A binder at this site on a DUF1491 family protein from Alphaproteobacteria has to satisfy mixed chemistry. Hydrophobic strand residues lie beside a helix and loops that carry both positive and negative charge, so covering the greasy surface also means finding partners for charged groups that would otherwise be surrounded by water.

The target sequence was: MSARLKTEIWVAAMIRRYEAQGVPVMVIAKGDVDGGAVLVKHNRFAAGCRLYAQVRTPEGAAAWMAVAGGDKAGDDARAQEMACDDYIRRERDIDPDVWAIEVEDARGVFTPDGAVVS

The starting nanobody was: QVQLVESGGGLVQAGGSLRLACIASGRFRSLQTMAWFRQAPGKEREFVAAILRLGGSTYYGESVKGRFTISRDNAKNTVYLQMNRLKPEDTAVYFCAAVREYLLDVSTASLYDFWGQGTQVTVSS

All structures and outcomes here came from computation rather than measurement. Residues are numbered sequentially along each chain, not by an antibody scheme. Each trial made substitutions in the baseline, the best design up to that point, and they were kept only if they improved on it.

Trial 1 made Y102N+D113N in CDR3. Y102 had rested against target A53, V55 and M65 and hydrogen-bonded to Y87, while D113 formed a salt bridge with target R56. With both in place, the binder appeared in the model to roughly match the baseline, which stayed. N102 kept target V55 and a backbone hydrogen bond with R56, but the salt bridge went, as did binder L111's bond to R56. The contacts did not explain why this cost so little.

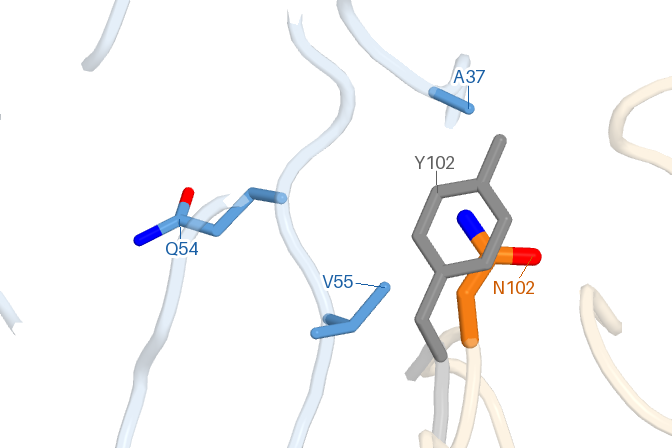
Y102N near target A37, Q54 and V55, with the old binder laid onto the new pose, the old side chain gray, the new one orange and target residues blue. Throughout, dashed lines are the polar contacts of just the one model drawn; only those that persist from model to model count as bonds in the text.

Trial 2 made L54W in CDR2, where leucine lay against Y87, R90 and E91 of the target helix. The variant's predicted interaction lost strength against the baseline. No reliable pose emerged, though tryptophan may simply have been too bulky there.

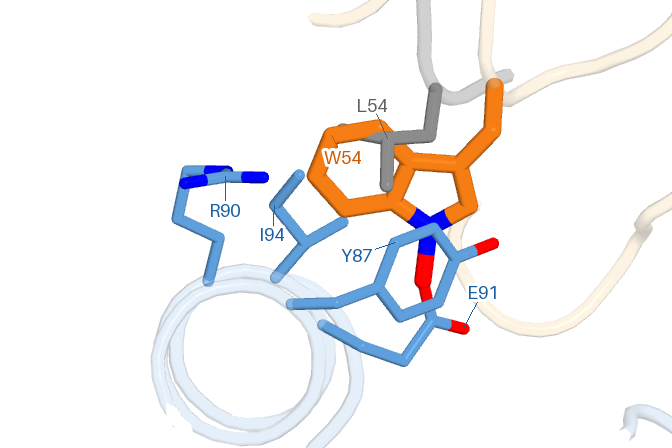
L54W beside target Y87, R90, E91 and I94.

Trial 3 made L104A in CDR3. The leucine had touched target V55, T57 and V117, and its backbone hydrogen-bonded to that of R56. Modeling suggested that the binder gained affinity, and this became the baseline. Alanine kept the backbone bond and touched target P58, while binder Y102 now reached target V67. The smaller side chain probably let the loop settle more closely.

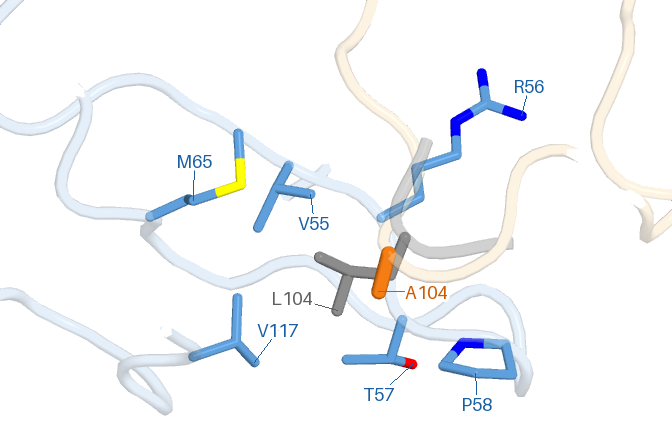
L104A among target V55, R56, T57, P58, M65 and V117.

Trial 4 made D105L, replacing a CDR3 aspartate that leaned on target P58. The predicted effect was a far looser hold. The variant could not be placed with confidence, so the cause was unclear; aspartate may have supported the loop's shape.

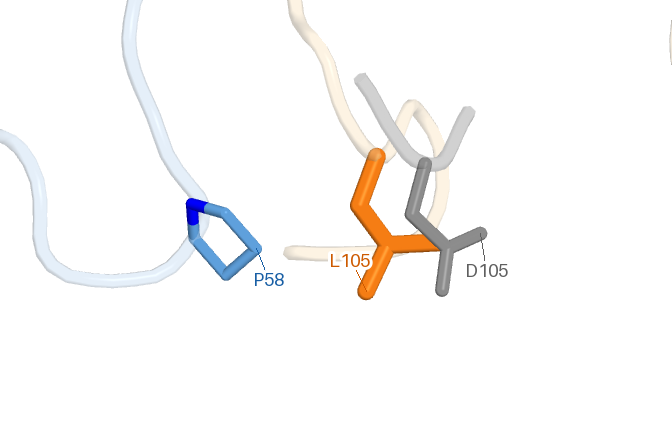
D105L next to target P58.

Trial 5 made L54P+A104L, changing the leucine on the target helix and the alanine beside target R56 and P58. With these substitutions, the binder was expected to bind worse. Its pose was uncertain. Proline might have distorted CDR2, and the leucine reversed an earlier gain, but their effects were not separated.

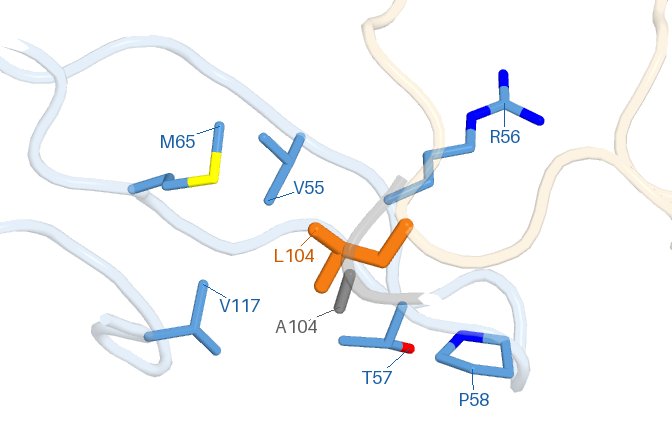
A104L, one of the paired substitutions, near target V55 to P58, M65 and V117.

Trial 6 made L111M in CDR3. The leucine touched target P58 and hydrogen-bonded through its backbone to target R56. With methionine in place, the modeled binder appeared to underperform the baseline. M111 kept that bond and spread across target R56, T57 and P58, but binder A104 and D105 both lost P58. The longer side chain may have gained its contacts at its neighbors' expense.

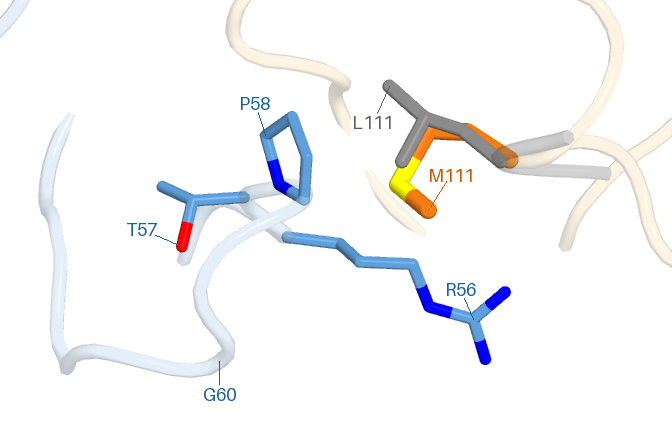
L111M with target R56, T57, P58 and G60.

Trial 7 made T108I at a CDR3 position that only grazed target P58. The computed interaction gained strength over the baseline, and the substitution was kept. Isoleucine settled against P58, while binder D105 lost its contact there. A larger nonpolar side chain plausibly made a better partner for the proline ring.

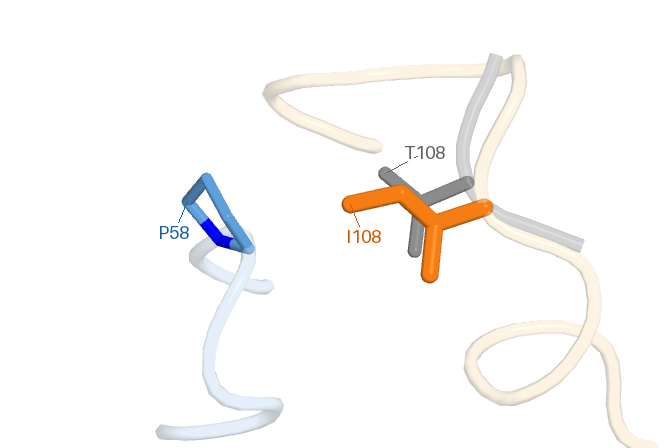
T108I beside target P58.

Trial 8 made A104Y+L111S. In the baseline, A104 touched target T57 and P58, L111 touched P58, and both backbones bonded to target R56. Modeling suggested a large loss of affinity, and gave no dependable pose. Crowding at 104 or lost hydrophobic surface at 111 could have been responsible.

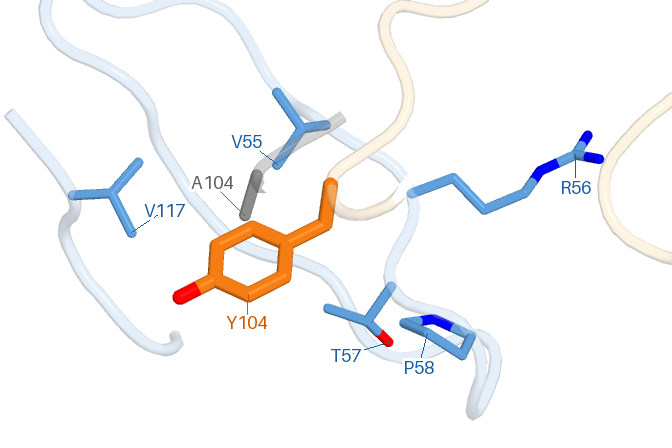
A104Y near target V55, R56, T57, P58 and V117.

Trial 9 made M34T+A104L. M34 in CDR1 had no steady target contact, while A104 sat along target R56, T57 and P58. The predicted hold became looser. L104 kept the backbone bond and met target V55, T57, M65 and V117. Elsewhere, binder R53 gained packing against target D95 but lost its bridge to E91, binder R27 lost its bridge to target D97, and binder L54 left target R90. The binder may have shifted, though neither substitution could be singled out.

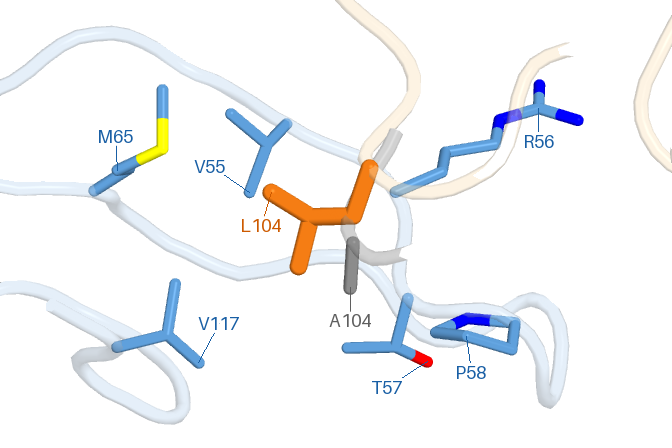
A104L, made alongside M34T, with target V55 to P58, M65 and V117.

Trial 10 made Y102W. Tyrosine covered target A53, V55, M65 and V67, hydrogen-bonded to Y87, and paired its backbone with target Q54 and R56. The binder was expected to bind far worse. Tryptophan reached target A37, L39 and E91 but gave up V67 and the bonds to Y87 and Q54, and binder A104 came away from target T57 and P58. Since a variant with the smaller asparagine had been tolerated, excess bulk seemed a likelier cause than the missing hydroxyl.

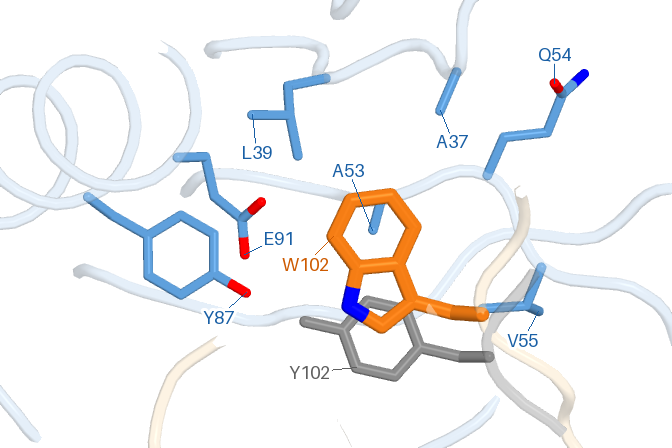
Y102W among target A37, L39, A53, Q54, V55, Y87 and E91.

Trial 11 made A104R, replacing the alanine along target R56, T57 and P58. With arginine in place, the modeled binder appeared to fall far short of the baseline. No trustworthy pose was found. A long, charged side chain was probably hard to accommodate against this largely nonpolar patch.

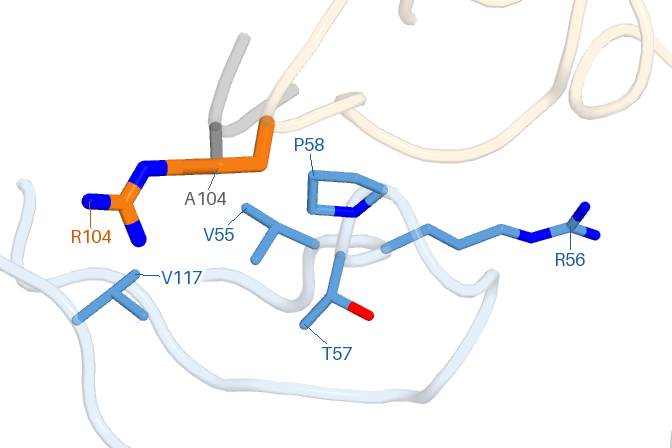
A104R beside target V55 to P58 and V117.

Trial 12 made E101S in CDR3, where glutamate both lay against target R56 and formed a salt bridge with it. The predicted interaction lost strength against the baseline. Serine only brushed target Q54, V55 and R56, suggesting that the lost charge pairing and reach had mattered.

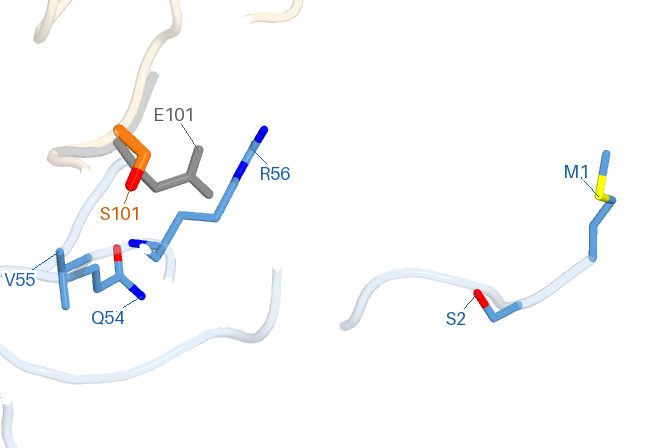
E101S with target M1, S2, Q54, V55 and R56.

Trial 13 made E101N+L111D. Both original residues engaged target R56, and L111 also covered P58. Modeling suggested that the binder lost much of its affinity, and the pose was unresolved. Asparagine could not supply a salt bridge, and aspartate would be a poor partner for a proline ring, so either might have contributed.

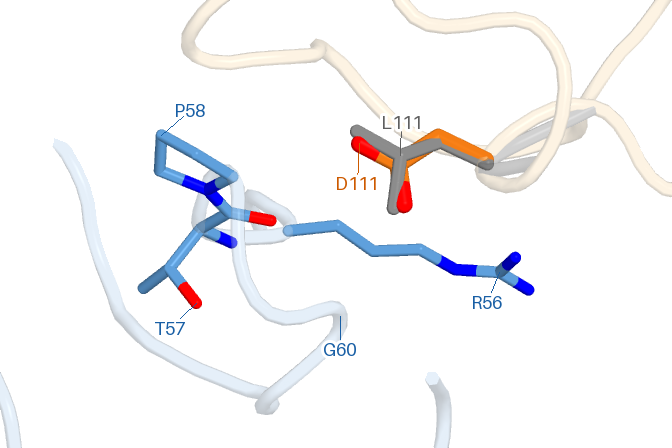
L111D near target R56, T57, P58 and G60, with the variant laid onto the earlier design's pose.

Trial 14 made R29S in CDR1, where arginine lay across target I94 and D95. The computed effect was a looser hold. Serine still touched D95 but no longer I94, probably because it lacked arginine's long carbon stem. It also removed a positive charge near an acidic loop.

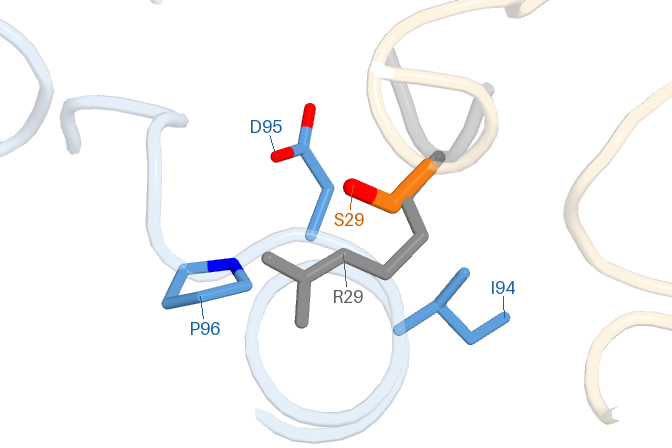
R29S beside target I94, D95 and P96.

Trial 15 made A104L alone, at the alanine touching target T57 and P58 and bonded to R56. The binder was expected to bind worse. Leucine kept the backbone bond and contacted target V55, T57 and V117, but binder Y102 lost target V67. This mirrored trial 3 and supported the idea that a small residue here let the tyrosine seat more fully.

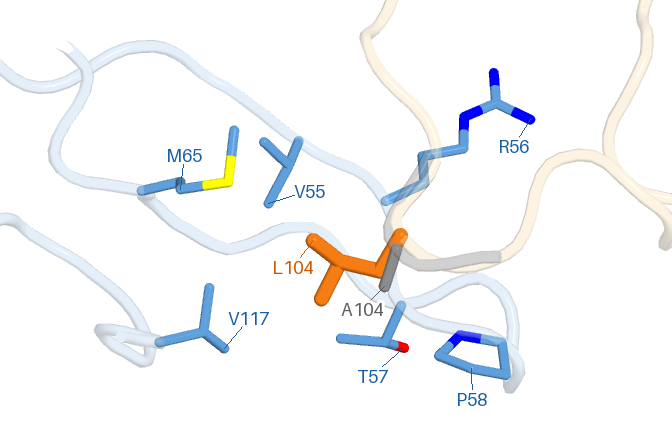
A104L on its own, among target V55 to P58, M65 and V117.

Trial 16 made D113H, changing the CDR3 aspartate paired with target R56. With histidine in place, the modeled binder appeared to underperform the baseline badly, and it had no well-defined pose. Losing the salt bridge was unlikely to be the whole story, because trial 1 had tolerated asparagine here as part of a pair. Histidine's larger ring may have fitted poorly.

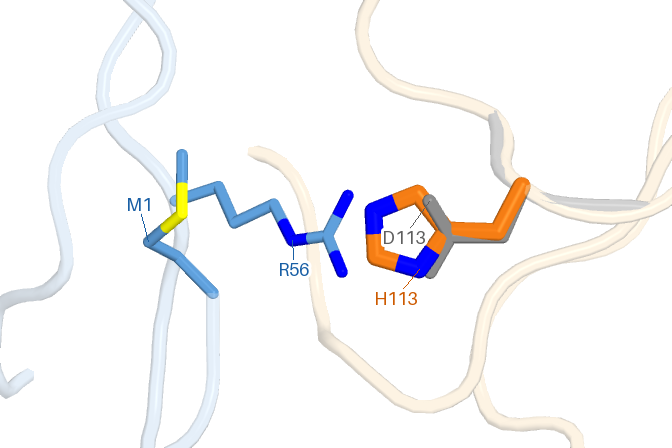
D113H near target M1 and R56, with the variant laid onto the earlier design's pose.

Trial 17 made G56D+E101S. Binder G56 in CDR2 had no lasting target contact, while E101 formed its salt bridge with target R56. Modeling suggested a gain in affinity, and both substitutions entered the baseline. The new aspartate formed a salt bridge with target R90, S101 rested against target R56, and binder A104 lost target P58. Because E101S alone had hurt this same baseline, the gain pointed to G56D and its new charge pair, at least in serine's company.

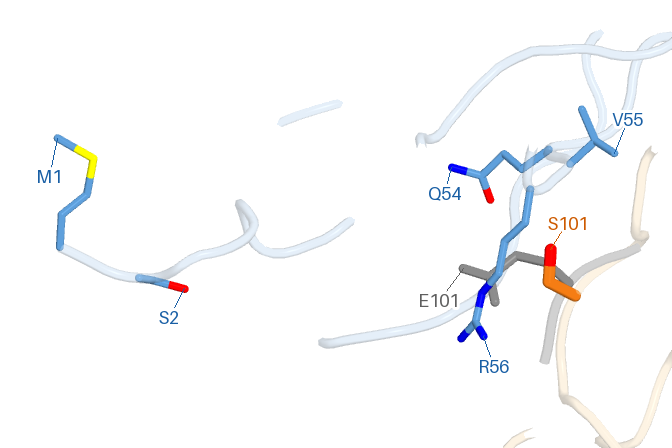
E101S, made alongside G56D, with target M1, S2, Q54, V55 and R56.

Trial 18 made R27K+F28T in CDR1. R27 had formed salt bridges with target D95 and D97, whereas F28 had no stable partner on the target. The predicted interaction gained strength over the baseline, and both were kept. Neither new residue held a steady target contact, but binder R29 gained a salt bridge with target D95 and packing against D95 and P96. The loop may have rearranged in R29's favor, through either substitution or both.

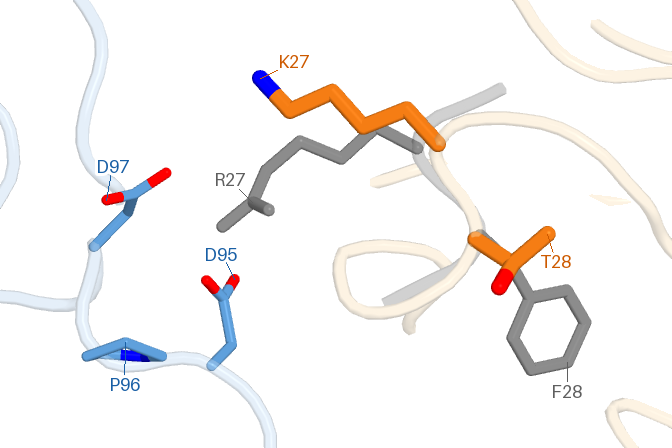
R27K+F28T near target D95, P96 and D97.

That design was the best overall, carrying R27K+F28T+G56D+E101S+L104A+T108I. It was predicted to bind far better than the starting nanobody, and its interface was modeled with confidence.

Its sequence was: QVQLVESGGGLVQAGGSLRLACIASGKTRSLQTMAWFRQAPGKEREFVAAILRLGDSTYYGESVKGRFTISRDNAKNTVYLQMNRLKPEDTAVYFCAAVRSYLADVSIASLYDFWGQGTQVTVSS

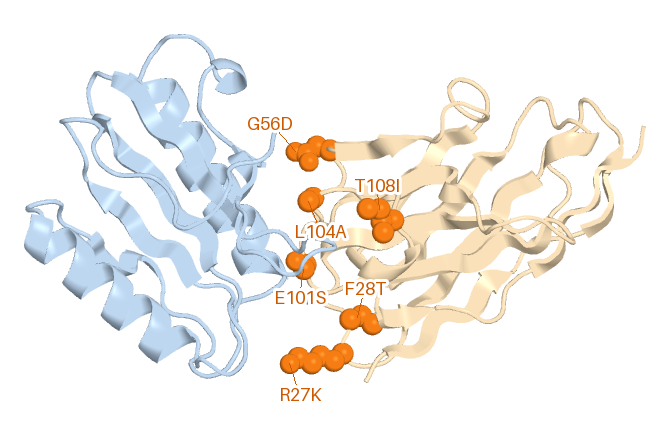
The whole final complex, with the target pale blue, the binder pale orange and the side chains that differ from the start as orange spheres.

For this target, the predictions favored a CDR3 fitted closely around target R56, with backbone hydrogen bonds from binder positions 102, 104 and 111, packing from L103 and a salt bridge from D113. Tyrosine at 102 suited the hydrophobic patch of target A53, V55, M65 and V67, especially with a small alanine at 104. Isoleucine at 108 and leucine at 111 were favored near target P58, although I108 was not among the final design's steady contacts.

Around the helix and acidic loop, they favored complementary charges: binder R29 for target D95, binder R53 for target E91 and D95, and binder D56 for target R90. Binder L54 added hydrophobic packing on the helix, and binder Q32 a hydrogen bond to target E91.

They disfavored tryptophan at binder positions 54 and 102, larger residues at 104, leucine at 105, methionine at 111, histidine at 113, and serine at 29 or, on its own, at 101. Polar replacements at 111 also fared badly, though only pairs tested them. A side chain that touched more of the target was often no improvement when its neighbors lost their own contacts.